The target is a YodL-like protein.

Target sequence: MLEKIIRPKSYTKTYDVTIFQTPQFGQRKGYEKVYRMAVPAQDRMEALNQTFRLFNVPDRMPGDYKGRYITTGDIIFIDEGRRGHFYFRLEPGGWREVNRVIIR

Starting nanobody sequence: EVQLVESGGGVVQPGRSLRLSCAASGFTISDYIMHWVRQAPGKGLEWIGNIHPGGFKVYNPSLKSLVTISRDDSTNTLYLQMNSLRAEDTAIYYCARKDVNRPPRGGGFDSWGKGTLVTVSS

Modelled complex:
């Protein structure tokens, strides 16, 4: 195991993220959970961006992923426990925080 | 009816830049995730990057500083800008289409161009 791989986690946080997608691209409702994973990042914005990139690089995404490429209209849920529950939708200008109700 | 035609390849000197074009017909490129891939002599396919319907781009991490993908929706044309070309960038370059609704894993691209050859040589 490499030394830099063994670094204490105190310098990055682990974000509990869940990806939501509509059944078809372009739909505005009917979001479904498609994947959940832990994402190490320094803040929420980094966690969102790392998730976007991870699920767009063909040889890097998890082998059991069955959703679409993450793209405009998709939602990432971040569960920070006591610190809160945050939903972000990818829009042409970047990530926008949205209300949980929009998923249903 | 669906066609992808790459152009702009040729022989270039190391250190130079080159812009490749991919003219699409029979579909609207902004409705699909569009990709650039290349194949160097004696090598397998190497994914360069993609551009999404919303304009977001993702690049192969090993190529990120060398390439830029762009799209002109009004001319239905995809572009690949390559900078600081090296001998190892010699390859046939292809643009490819993938249905935005299909998962990244499983199967290849829906459509390919015939490719355009880029030779980086002194």
């Amino acid at each position: 195991m490499l030394e830099k791989i063994i670094r204490p986690k105190s310098y990055t946080k682990t974000y509990d993220v869940t990806i939501f997608q509509t059944p078809q691209f372009g739909q505005r409702k009917g979001y479904e959970k498609v994947y959940r994973m832990a994402v190490p990042a320094q803040d929420r914005m980094e966690a969102l961006n790392q998730t976007f990139r991870l699920f767009n690089v063909p040889d890097r995404m998890p082998g059991d992923y069955k959703g679409r490429y993450i793209t405009t209209g998709d939602i990432i849920f971040i569960d920070e426990g006591r610190r809160g529950h945050f939903y972000f939708r990818l829009e042409p200008g970047g990530w926008r925080e949205v209300n949980r109700v929009i998923i249903r | 009816e669906v066609q992808l035609v790459e152009s702009g390849g040729g022989v270039v000197q190391p250190g130079r830049s080159l812009r490749l074009s991919c003219a699409a017909s029979g579909f609207t490129i902004s409705d699909y995730i569009m990709h650039w891939v290349r194949q160097a002599p004696g090598k397998g396919l190497e994914w360069i990057g993609n551009i999404h319907p919303g304009g977001f781009k993702v690049y192969n991490p090993s190529l990120k500083s060398l390439v830029t993908i762009s799209r002109d929706d009004s001319t239905n044309t995809l572009y690949l800008q390559m900078n600081s070309l090296r001998a190892e960038d010699t390859a046939i370059y292809y643009c490819a289409r993938k249905d935005v609704n299909r998962p990244p894993r499983g199967g290849g691209f829906d459509s390919w161009g015939k490719g355009t050859l880029v030779t980086v040589s002194s």

All structures and binding effects described here are predicted by computation; none has been measured.

## Design 1: V58→L

We begin with V58→L in the binder's CDR2, and predicted affinity is far lower. The valine rests against the target's F52 and N56, whereas the leucine variant cannot be placed on the target with confidence. Leucine is also hydrophobic, but it is longer and branches farther out, so shape is the likely problem.

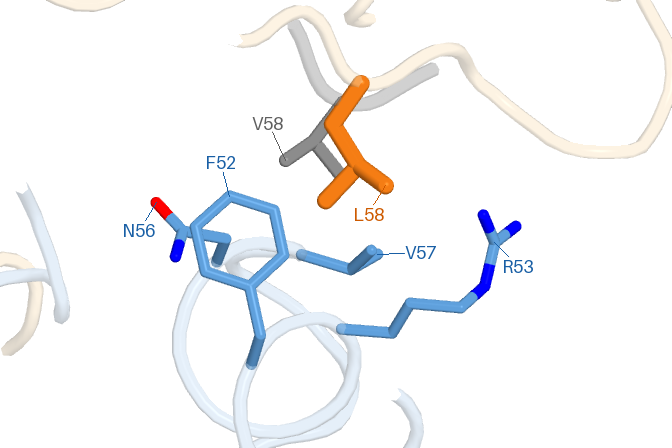
V58→L near target F52, R53, N56 and V57, with the old side chain gray, the new one orange and target residues blue. These views use one predicted model apiece and draw its polar contacts as dashes; a bond that most other predictions lack is treated as absent in the text.

## Design 2: H52→W

H52→W, also in CDR2, comes out behind the starting design in the prediction. Histidine lies against target F52 and T71 and hydrogen-bonds to N56 and T71. Tryptophan yields no reliable pose, but its larger ring, which lacks histidine's acceptor nitrogen, probably cannot reproduce those bonds.

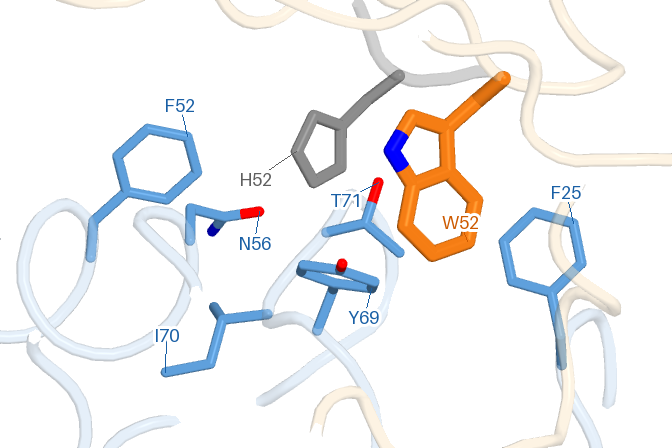
H52→W among target F52, N56, Y69 and T71.

## Design 3: N101→S

In CDR3, N101→S is predicted to be harmful. The asparagine touches target Q24 and hydrogen-bonds both to it and to the backbone of F25. The serine variant's placement is uncertain; its short hydroxyl side chain may not reach the amide's partners.

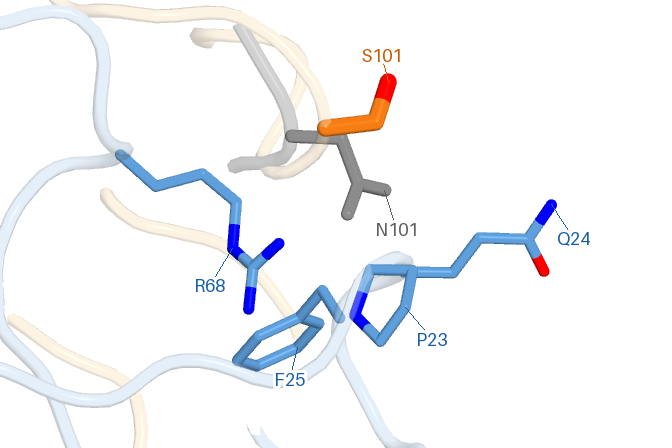
N101→S beside target P23, Q24, F25 and R68.

## Design 4: N50→Y

The CDR2 mutation N50→Y is predicted to be severely damaging. Asparagine only grazes the target's N56 and Y69, but light contact need not mean spare room. A tyrosine ring plausibly crowds the interface, though there is no dependable model of the complex to confirm it.

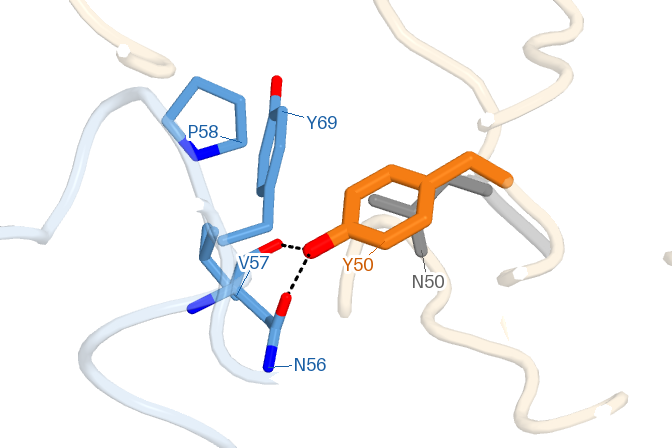
N50→Y with target N56, V57, P58 and Y69.

## Design 5: V58→Q

With V58→Q, the design comes out far behind in the prediction. Valine's fit against target F52 and N56 gives way to an uncertain pose. Glutamine is polar and leucine is not, yet both fare badly, which points to their shared extra length.

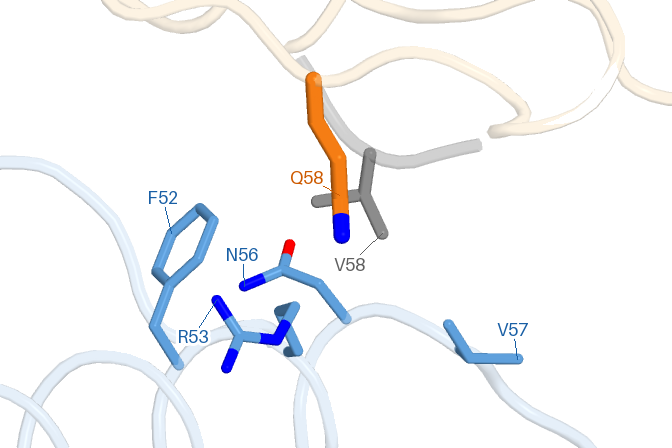
V58→Q facing target F52, R53, N56 and V57.

## Design 6: R102→K

R102→K in CDR3 is predicted to be beneficial, and this variant replaces the start as the best design so far. Both side chains are positively charged, and both merely brush the target's R68 and Y69. The contacts do not explain the gain.

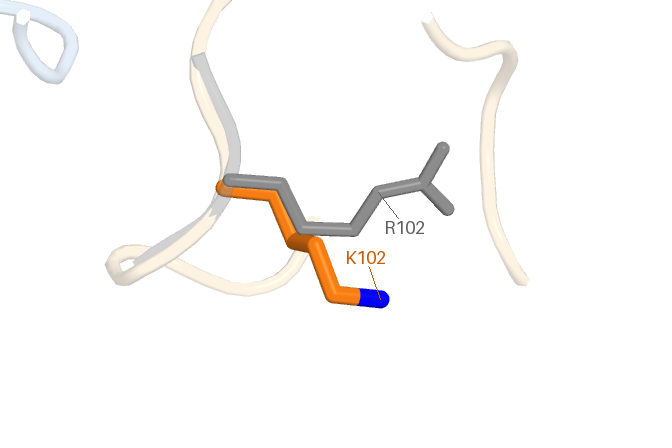
R102→K, with no target residue near enough to be drawn.

## Design 7: P53→Y

After P53→Y in CDR2, predicted affinity is higher, so tyrosine joins K102 in the best design so far. Proline hardly reaches target F25 and T71. Tyrosine lies against F25 and T72 and hydrogen-bonds to T72, which the binder's F56 now touches too. The larger residue seems to fill space that proline leaves unused.

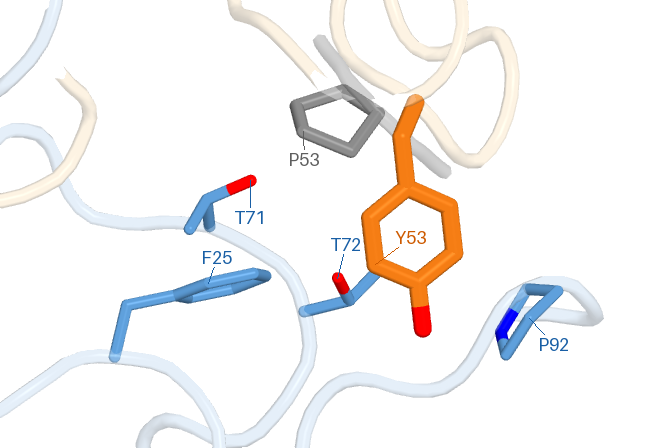
P53→Y near target F25, T71, T72 and P92.

## Design 8: G54→D

Next door, G54→D is predicted to be strongly deleterious. Glycine sits at the very edge of contact with target T72 and P92, and the aspartate variant has no trustworthy pose. There may be no room for a side chain, or the loop may need glycine's backbone freedom.

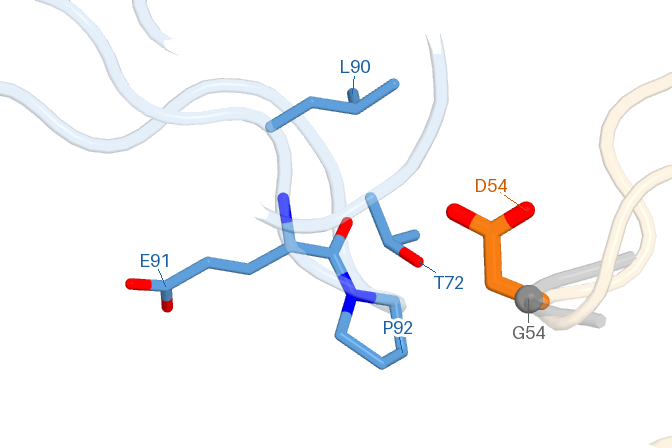
G54→D laid onto the earlier design's pose, with target T72, L90, E91 and P92.

## Design 9: V58→L

V58→L, now alongside K102 and Y53, falls far behind the best design so far in the prediction. Valine still meets target F52 and N56, and leucine again leaves the binder's placement in doubt. The mutations elsewhere apparently do nothing to relax this site.

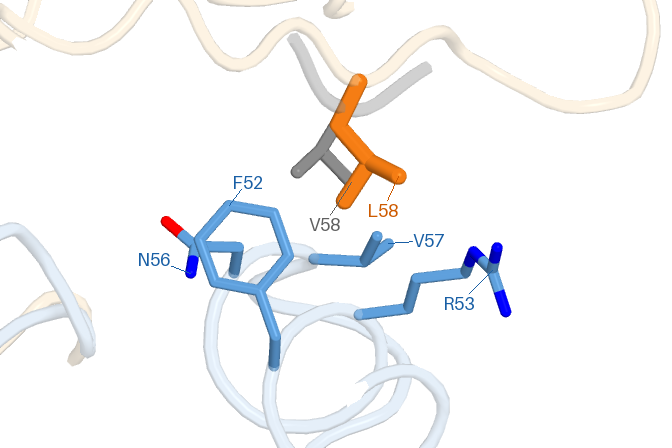
V58→L beside target F52, R53, N56 and V57.

## Design 10: G54→N

For G54→N, predicted affinity is much lower. Like glycine, asparagine only skims target T72 and P92, adding a faint touch on E91, while the binder's F56 loses contact with T72. Since this neutral residue also fares badly, aspartate's charge is unlikely to be the whole story; losing glycine probably matters more.

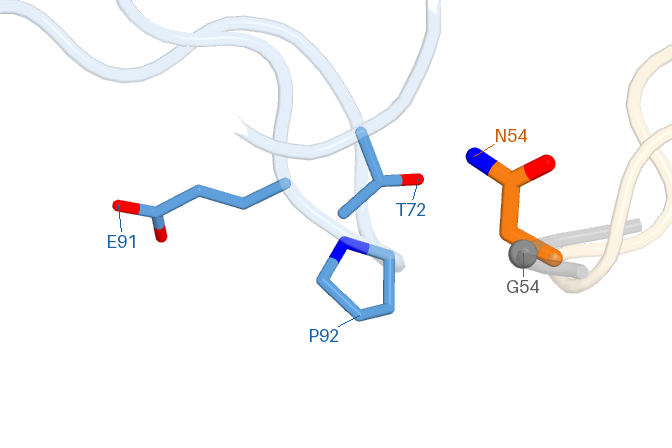
G54→N near target T72, E91 and P92.

## Design 11: P104→A

P104→A in CDR3 is predicted to be advantageous and is carried forward. Alanine keeps proline's contacts with target M61, R68 and Y69 and adds a hydrogen bond between its backbone and that of G67. The binder's R105 gains contact with target M61 and G63, including a bond to the G63 backbone, although binder F56 leaves target T72. Unlike proline, alanine has a backbone NH and fewer conformational limits, which may let the loop settle more closely.

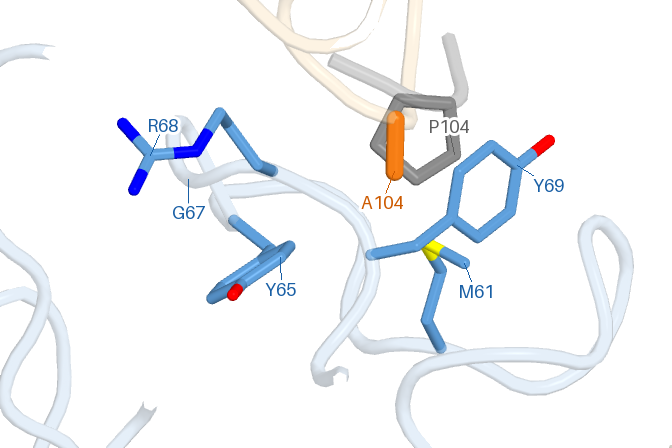
P104→A among target M61, Y65, G67, R68 and Y69.

## Design 12: V100→L

The CDR3 mutation V100→L comes out far ahead in the prediction and becomes part of the best design so far. Both residues lean on target F25, but leucine's longer reach may cover the aromatic ring better. Elsewhere, the backbone of binder Y53 gains a hydrogen bond to target T72, and binder A104 reaches target Y65, while binder N101 stops resting on target Q24.

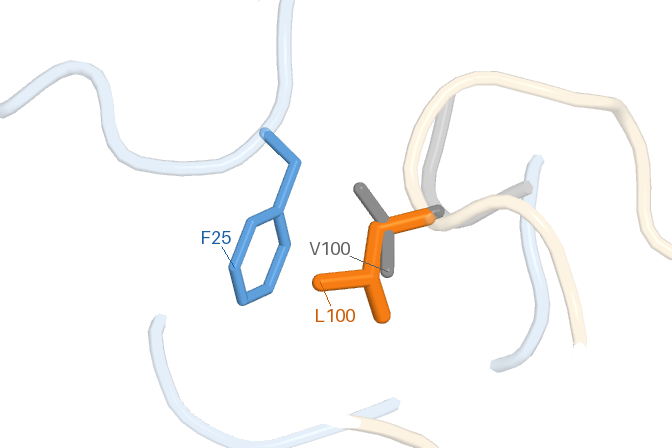
V100→L next to target F25.

## Design 13: Y53→E

Y53→E is predicted to be harmful. At this stage tyrosine lies against target T72 and P92, with its backbone bonded to T72. Glutamate instead touches F25 and T71 and hydrogen-bonds to T71 and T72. Binder N101 regains target Q24, but binder V58 and A104 lose target R53 and Y65, respectively. The new polar bonds apparently cannot make up for the ring's fit.

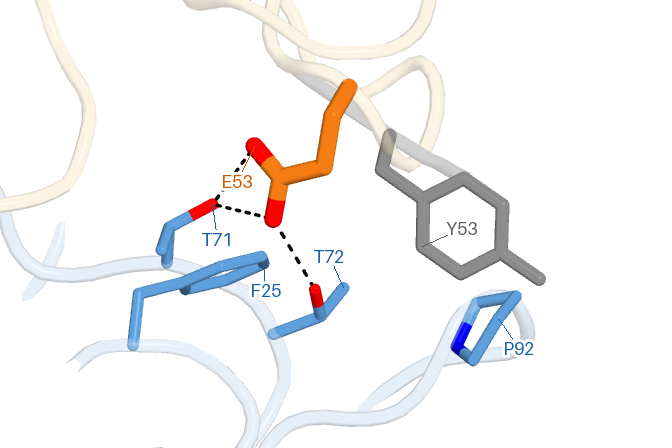
Y53→E with target F25, T71, T72 and P92.

## Design 14: R105→M

With R105→M in CDR3, predicted affinity is lower. Arginine runs along target M61, G63 and Y65 and hydrogen-bonds to the G63 backbone. Methionine still touches M61 and G63 but loses Y65 and the bond, suggesting that arginine's hydrogen-donating tip matters as well as its stalk.

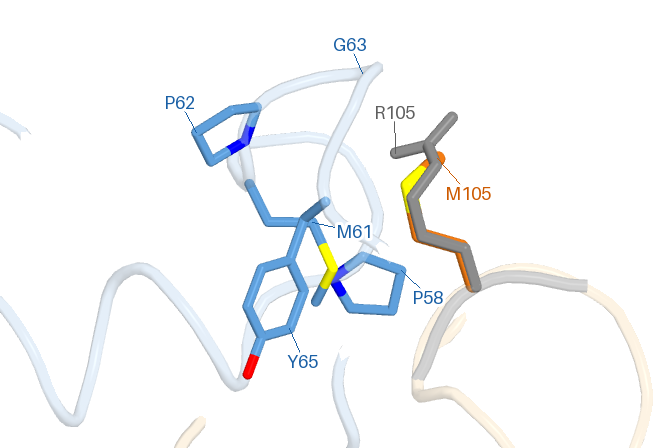
R105→M near target M61, P62, G63 and Y65.

## Design 15: L100→D

L100→D is predicted to be highly damaging. Aspartate still touches target F25, but a carboxylate is costly to take out of water and is probably a poor partner for that nonpolar ring. The binder's Y53 also shifts to target F25 and T71, giving up its contacts with T72 and P92 and its backbone bond to T72.

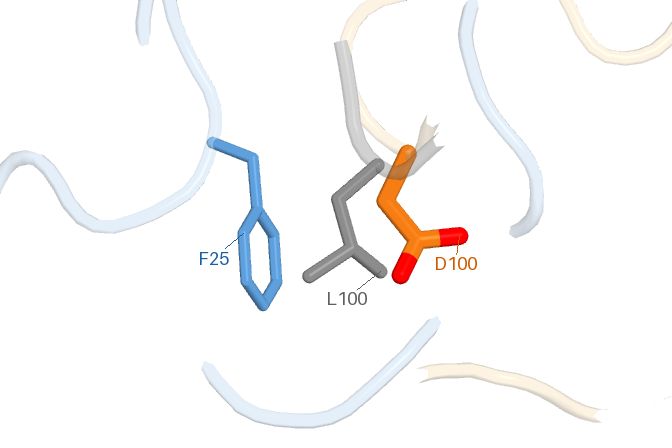
L100→D beside target F25.

## Design 16: P103→R

P103→R in CDR3 comes out behind in the prediction. Proline makes only glancing contact with target K66, G67 and R68. Arginine presses against K66, bringing positive charges together, and repulsion is a likely cost. The backbone bond from binder Y53 to target T72 also disappears.

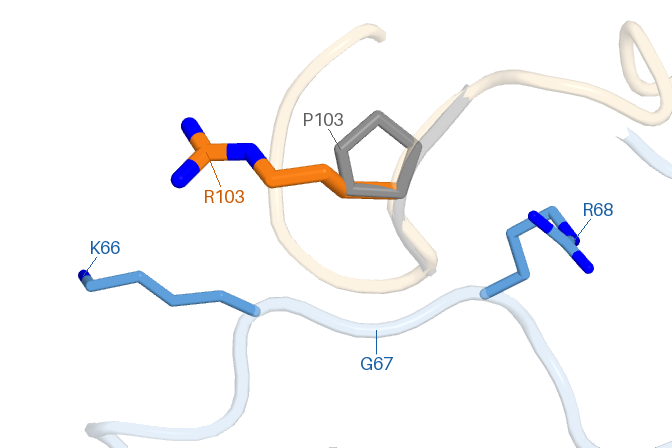
P103→R alongside target K66, G67 and R68.

## Design 17: V58→L

V58→L, with A104 and L100 now present, is predicted to be strongly deleterious. Leucine touches the same target residues as valine: F52, R53 and N56. However, binder Y53 loses target P92 and its backbone bond to T72, even as binder R105 gains a bond to the backbone of target M61. The extra bulk may nudge CDR2 out of position.

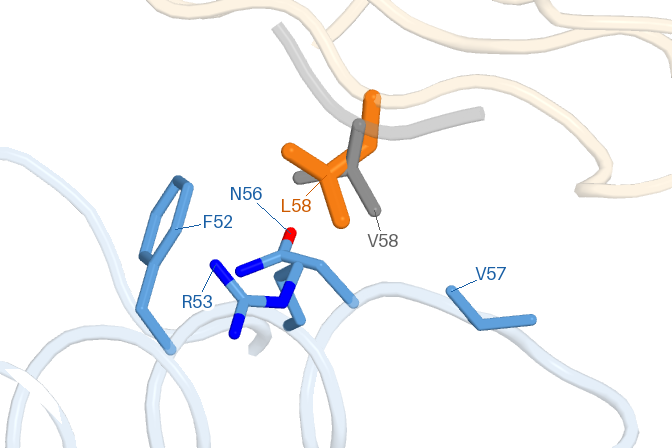
V58→L against target F52, R53, N56 and V57.

## What this target wants from a binder

The best design overall is design 12, which combines R102→K, P53→Y, P104→A and V100→L. Its predicted affinity is far higher than that of the start, and its interface is modelled with confidence.

Final sequence: EVQLVESGGGVVQPGRSLRLSCAASGFTISDYIMHWVRQAPGKGLEWIGNIHYGGFKVYNPSLKSLVTISRDDSTNTLYLQMNSLRAEDTAIYYCARKDLNKPARGGGFDSWGKGTLVTVSS

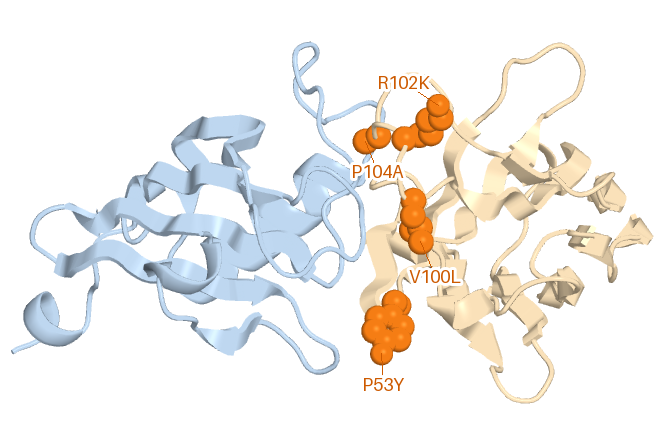
The whole final complex, with the target pale blue, the binder pale orange and side chains that differ from the start as orange spheres.

The predictions favor hydrophobic and aromatic side chains matched to the space available: leucine at binder position 100 against target F25, tyrosine at 53 against target T72 and P92, and compact valine at 58 against target F52, R53 and N56. Untested positions also carry the modelled interface. Binder F56 meets target F52 and the stretch around P92; binder I33, H35 and K98 gather around target Y69; and framework W47 and P61 meet the target loop around V57.

For hydrogen bonding, they favor the binder's N50 and H52 toward target N56, with H52 also bonding to target T71. In CDR3, they favor N101, A104 and R105, which bond to the target backbone at F25, G67 and G63, respectively. Lysine is preferred to arginine at 102, for no evident structural reason.

They argue against added bulk at binder positions 50, 52 and 58, replacing glycine at 54, acidic residues at 53 and 100, and a positive charge at 103 beside target K66. Even a residue that scarcely contacts the target can be costly to enlarge.